The starting design is a nanobody that lies across a strand and the neighbouring helices of its target, a putative quinol monooxygenase from Vibrio.

Target: MYAVIVNFDIVPDEFDAFLPQMKANANASLQEPQCEQFDVCWNEGENTVFLYELYHSEEAFQFHLETAHFKHFNETTHHMISGKRITCFSQVHQNTRSDNS

Starting nanobody: EVQLVESGGGLVQAGGSLRLSCAASGRTFGILWMGWFRQAPGKERTFVARIESYGGSTYYADSVKGRFTISRDNAKNTVYLQMNSLKPEDTAIYYCAALSYGVGRPSKEYWGQGTQVTVSS

Numbering runs sequentially along each chain. The binder's CDR3 pairs with the strand: Gly102 and Gly104 make backbone hydrogen bonds to target Cys88, and Ser107 to target Ile86. Binder Tyr101 hydrogen-bonds to target Glu58 and Gln62 and rests against Phe61 and Cys88. In CDR2, Tyr54 covers target Gln62, Leu65 and Glu66, hydrogen-bonding to Gln62, while Tyr59 lies against target Asn74, Glu75 and His78. All structures and binding effects here are computed and would need experimental confirmation. Replacements are always in the binder.

The first trial changes tyrosine 54 to arginine and tyrosine 101 to tryptophan, and predicted binding is worse than for the starting design. Both tyrosines offered a ring and a hydrogen bond to target Gln62. The variant has no reliable placement, so we cannot say which replacement does the harm.

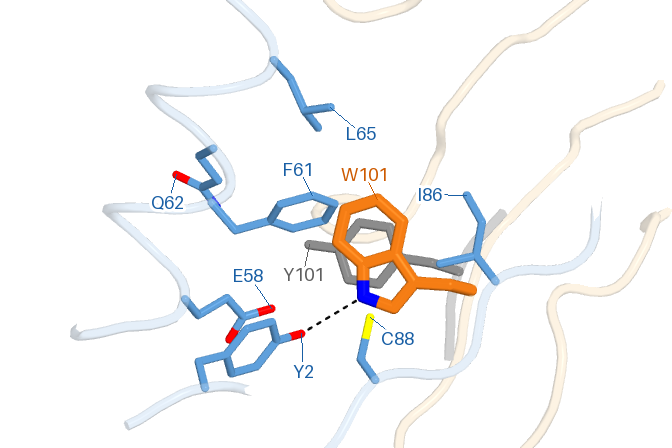
Tyrosine 101 to tryptophan near target Glu58, Phe61 and Gln62, with the old side chain gray, the new one orange and target residues blue. Only one of the repeated predictions is pictured each time, with dashes for its possible hydrogen bonds; the text goes by what most predictions agree on, which may be fewer bonds.

With serine 107 to arginine, predicted affinity goes down. The serine hydrogen-bonded to the backbone of target Ile86 through both its main chain and its hydroxyl. Arginine is probably too long to reproduce that close fit, although the new pose is too uncertain to show it.

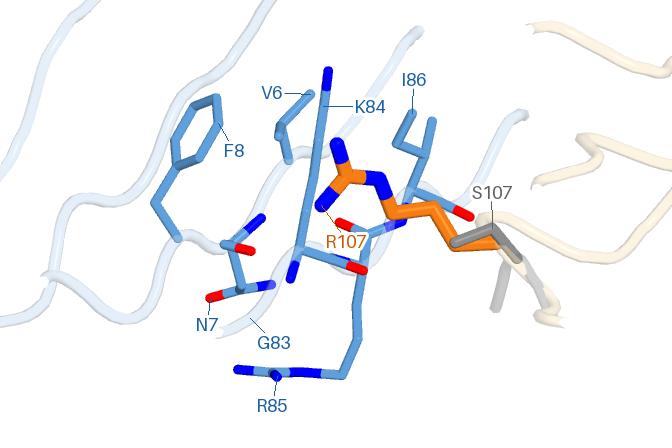
Serine 107 to arginine, laid onto the earlier pose, near target Lys84, Arg85 and Ile86.

Changing tyrosine 101 to asparagine and proline 106 to arginine pushes modelled binding downward, again without a dependable pose. Asparagine lacks the ring that met target Phe61. The proline only grazed target Ile86 and Thr87, but its successor brings positive charge near target Arg85. Either could matter.

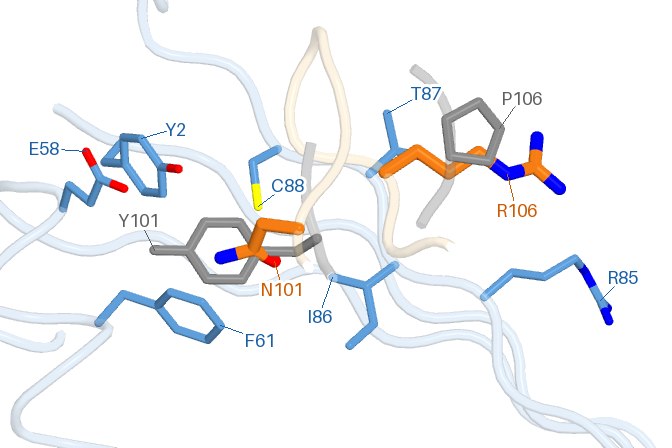
Tyrosine 101 to asparagine and proline 106 to arginine, laid onto the earlier pose, with target Glu58, Phe61 and Arg85.

Replacing glycine 55 with tryptophan leaves predicted affinity about the same. Glycine only brushed the target; tryptophan spreads over target Glu66, Thr67, Ala68 and Lys71 and hydrogen-bonds to the backbone there. Binder Arg27 also gains a salt bridge to target Glu58. However, binder Tyr54 loses its hydrogen bond and Tyr59 part of its packing, so gains and losses seem to cancel. The starting design stays.

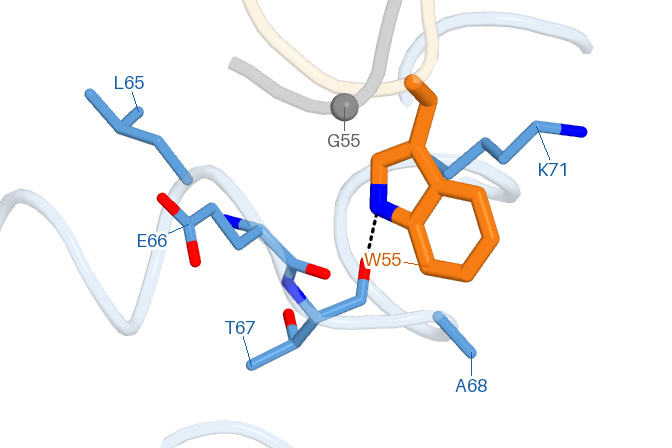
Glycine 55 to tryptophan beside target Glu66, Thr67, Ala68 and Lys71.

The variant with valine 103 to tyrosine and proline 106 to phenylalanine is predicted to engage the target less strongly. Valine skimmed target Tyr2, Cys88 and Ser90, and proline skimmed Ile86 and Thr87. Two added rings might disturb the loop's pairing with the strand, but no trustworthy pose emerges to check this.

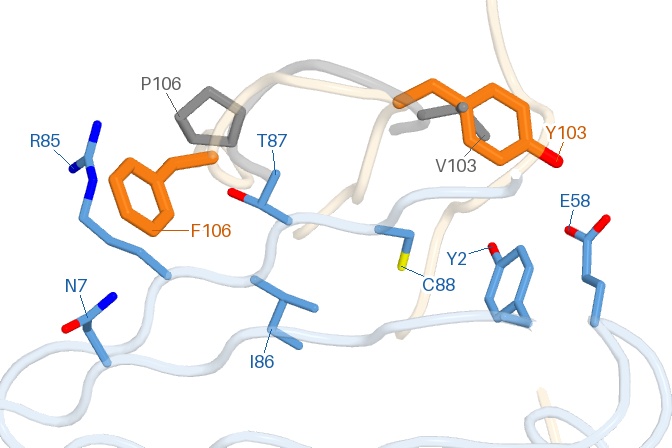
Valine 103 to tyrosine and proline 106 to phenylalanine, with target Tyr2, Arg85 and Cys88.

Next come arginine 105 to glutamine and proline 106 to tyrosine, giving a binder computed to be about as tight as the start. Glutamine, like arginine, makes only glancing contact around target Ile86 and Thr87, while tyrosine settles against target Arg85. A ring can thus be accommodated at 106, with no evident reward, and neither replacement is kept.

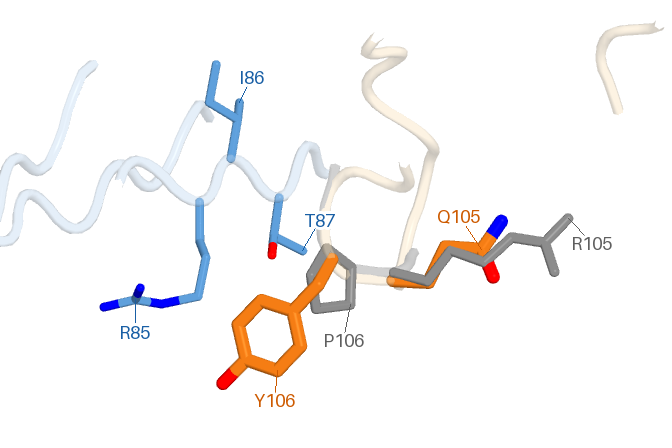
Arginine 105 to glutamine and proline 106 to tyrosine beside target Arg85, Ile86 and Thr87.

After tyrosine 54 to threonine, predicted binding is worse than that of the best design so far, still the original. The pose becomes uncertain. Threonine retains a hydroxyl but is presumably too short to cover target Gln62, Leu65 and Glu66 as the ring did.

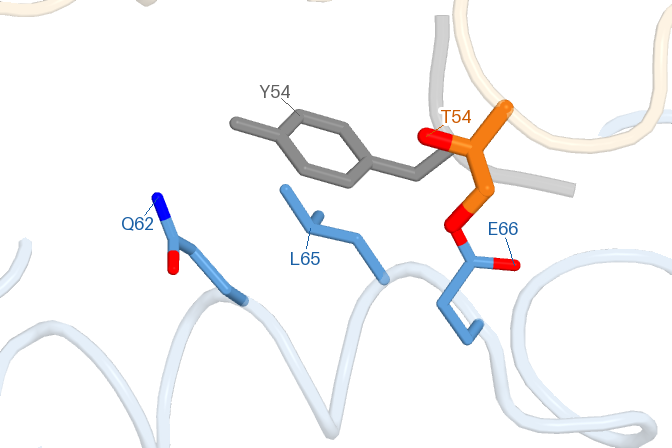
Tyrosine 54 to threonine facing target Gln62, Leu65 and Glu66.

With glycine 30 to arginine, predicted affinity rises sharply. This CDR1 position had no lasting contact and now forms a salt bridge with target Glu58. Binder Tyr101 also gains packing against Glu58, and Val103 against target Cys88. The long, positive side chain appears to reach an available negative charge while helping CDR3 settle. This becomes the best design so far.

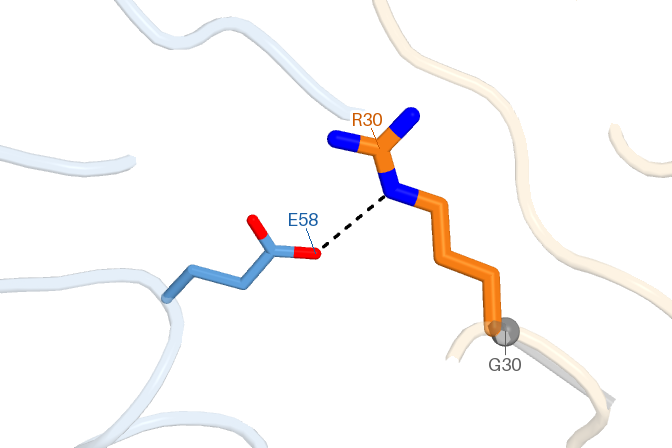
Glycine 30 to arginine near target Glu58.

On that background, phenylalanine 29 to arginine with valine 103 to tyrosine lowers modelled binding. Position 29 gives up its faint contact with target Glu58 and Gln62. The tyrosine adds packing against target Tyr2 and hydrogen-bonds to Glu58, but binder Arg30 loses its salt bridge. Competition for Glu58 is a plausible cause, though the replacements are not separated.

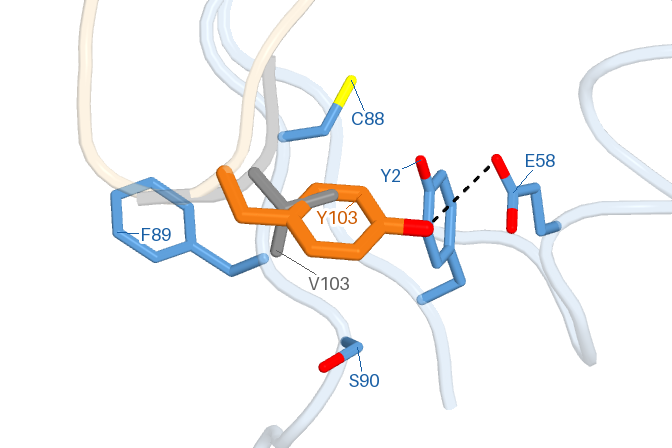
Valine 103 to tyrosine among target Tyr2, Glu58 and Cys88.

Changing tyrosine 54 to asparagine and tyrosine 59 to threonine severely compromises predicted affinity. Small polar groups replace both CDR2 rings that lay on the target helices, one at Leu65 and the other at His78. The variant cannot be placed with confidence, and lost surface coverage is a likely explanation.

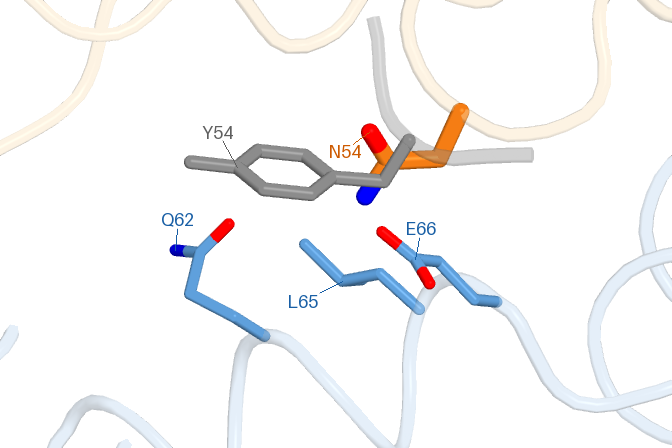
Tyrosine 54 to asparagine opposite target Gln62, Leu65 and Glu66.

The variant with tyrosine 54 to leucine and tyrosine 59 to arginine is expected to engage the target far less strongly. Leucine covers the same target residues as before, without the hydrogen bond to Gln62. Arginine contacts and hydrogen-bonds to target His78 but abandons Asn74 and Glu75. Flat rings may suit these surfaces better, though the contacts hardly explain so large a drop.

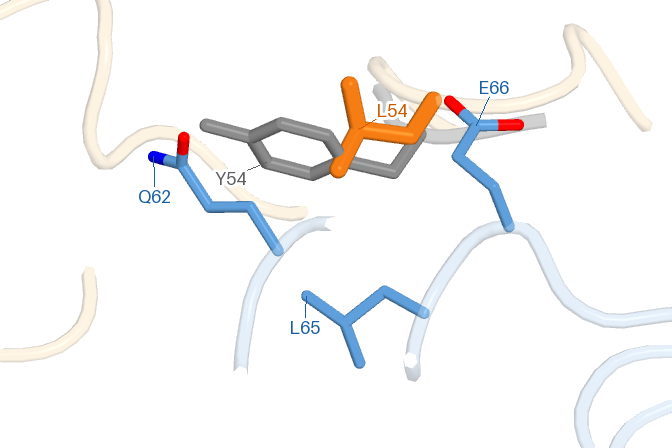
Tyrosine 54 to leucine with target Gln62, Leu65 and Glu66.

Taking tyrosine 54 to phenylalanine and tyrosine 101 to phenylalanine gives a far looser binder in the prediction. Only the hydroxyls are removed, yet their hydrogen bonds to target Glu58 and Gln62 all go. Phe54 still meets target Gln62 and Leu65, whereas Phe101 retains only Phe61, and binder Val103 loses its packing against Cys88. The disruption looks greater around 101.

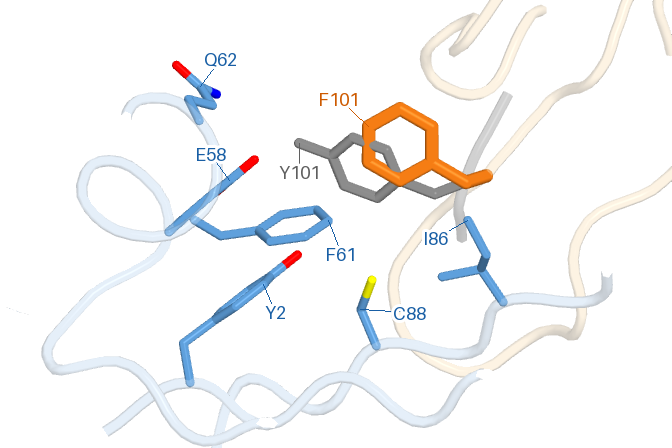
Tyrosine 101 to phenylalanine with target Glu58, Phe61, Gln62 and Cys88.

After phenylalanine 29 to tryptophan and valine 103 to leucine, predicted binding is better than that of the best design so far. Leucine extends valine's contact with target Cys88 to Tyr2 and Ser90, plausibly filling that patch with no polar group to compete for Glu58. Trp29 makes a backbone hydrogen bond to target Gln62, while binder Tyr59 slips off Glu75. Either replacement could carry the gain, and both join Arg30.

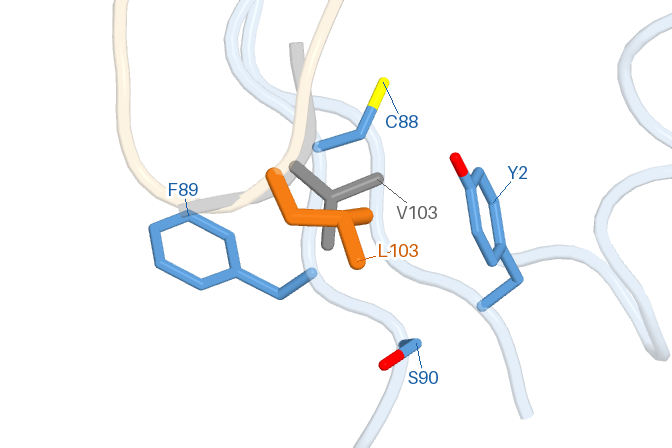
Valine 103 to leucine beside target Tyr2, Cys88, Phe89 and Ser90.

With arginine 30 to glycine and arginine 105 to glutamate, predicted affinity falls steeply. The salt bridge to target Glu58 disappears, as does a backbone hydrogen bond that Arg105 was by now making to target Thr87. Binder Tyr101 and Leu103 also lose packing, consistent with Arg30 supporting CDR3.

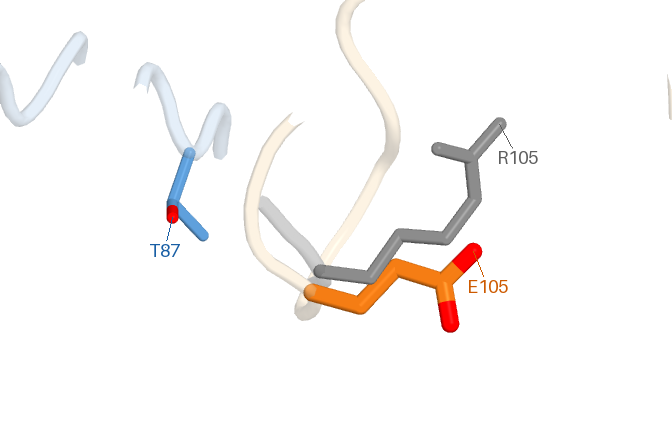
Arginine 105 to glutamate near target Thr87.

Arginine 105 to glutamate alone leaves modelled binding essentially where it was, and is not kept. The hydrogen bond to target Thr87 again gives way to light contact with Ile86 and Thr87. Since reversing this charge costs so little, the preceding drop points to the removal of Arg30.

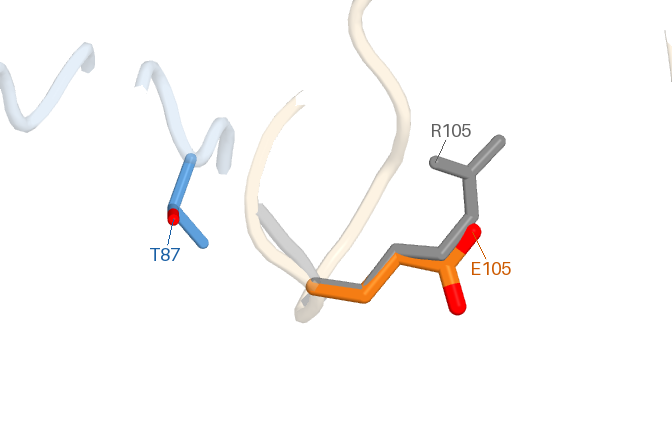
The single replacement arginine 105 to glutamate, with target Thr87.

Changing tryptophan 29 to lysine and tyrosine 54 to phenylalanine boosts predicted affinity, and both are carried forward. Lysine only brushes target Gln62, while phenylalanine keeps the packing against Gln62, Leu65 and Glu66. Each loses a hydrogen bond to Gln62, so the contacts do not explain the gain. The hydroxyl at 54 seems dispensable here, which casts more suspicion on position 101 in the earlier double phenylalanine variant.

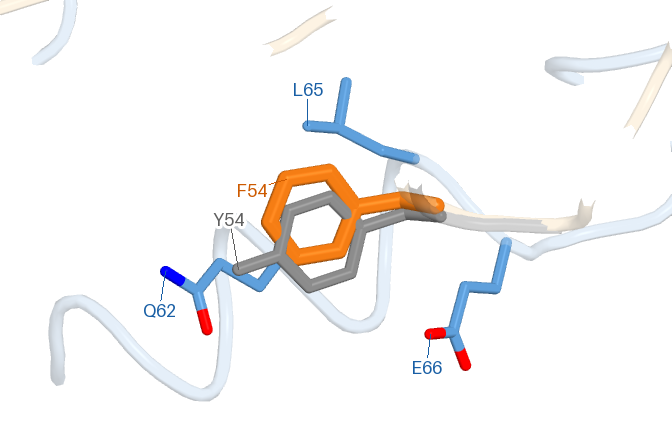
Tyrosine 54 to phenylalanine against target Gln62, Leu65 and Glu66.

The variant with tyrosine 101 to phenylalanine and leucine 103 to glycine is predicted to engage the target far less strongly, and has no settled pose. It removes both the hydroxyl that bonded to target Glu58 and Gln62 and the side chain that lay against target Tyr2, Cys88, Phe89 and Ser90. Both losses may contribute.

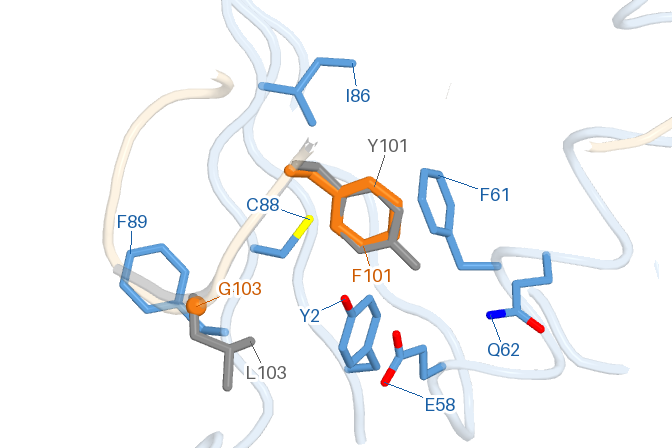
Tyrosine 101 to phenylalanine and leucine 103 to glycine, with target Tyr2, Glu58, Gln62 and Cys88.

The best design overall therefore carries Lys29, Arg30, Phe54 and Leu103. Its interface is confidently modelled, and its predicted binding is far better than at the start.

Final nanobody: EVQLVESGGGLVQAGGSLRLSCAASGRTKRILWMGWFRQAPGKERTFVARIESFGGSTYYADSVKGRFTISRDNAKNTVYLQMNSLKPEDTAIYYCAALSYGLGRPSKEYWGQGTQVTVSS

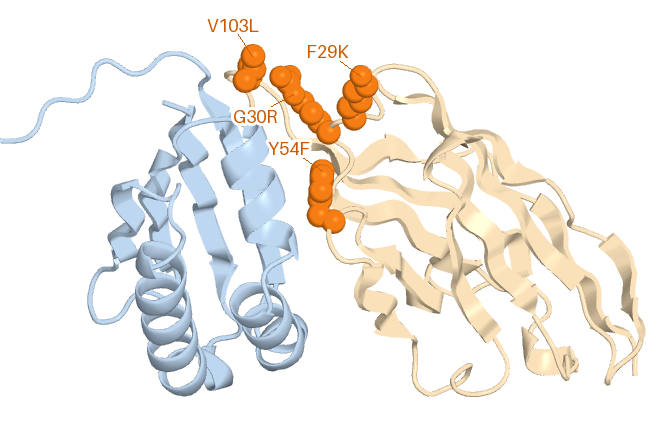
The whole final complex, with the target pale blue, the binder pale orange and the side chains that differ from the start as orange spheres.

For this target, the predictions favor a CDR3 paired with the strand at Ile86 and Cys88, through binder Gly102, Gly104 and a small Ser107. The clearest gain comes from arginine at binder position 30, reaching target Glu58. Position 101 appears to need tyrosine, with its ring against target Phe61 and its hydroxyl serving Glu58 and Gln62, although it was never changed alone. The favored design also has a medium-sized aliphatic side chain at 103 beside target Tyr2 and Cys88, a ring at 54 over Leu65 with the hydroxyl optional, and tyrosine at 59 against His78.

Binder position 105 tolerates different charges, the preference at 29 is unresolved, and extra bulk at 55 or 106 shows no predicted benefit. The predictions argue against shrinking the CDR2 rings, placing arginine at 107 or tyrosine at 103, and gaining any new contact at the expense of the salt bridge to target Glu58.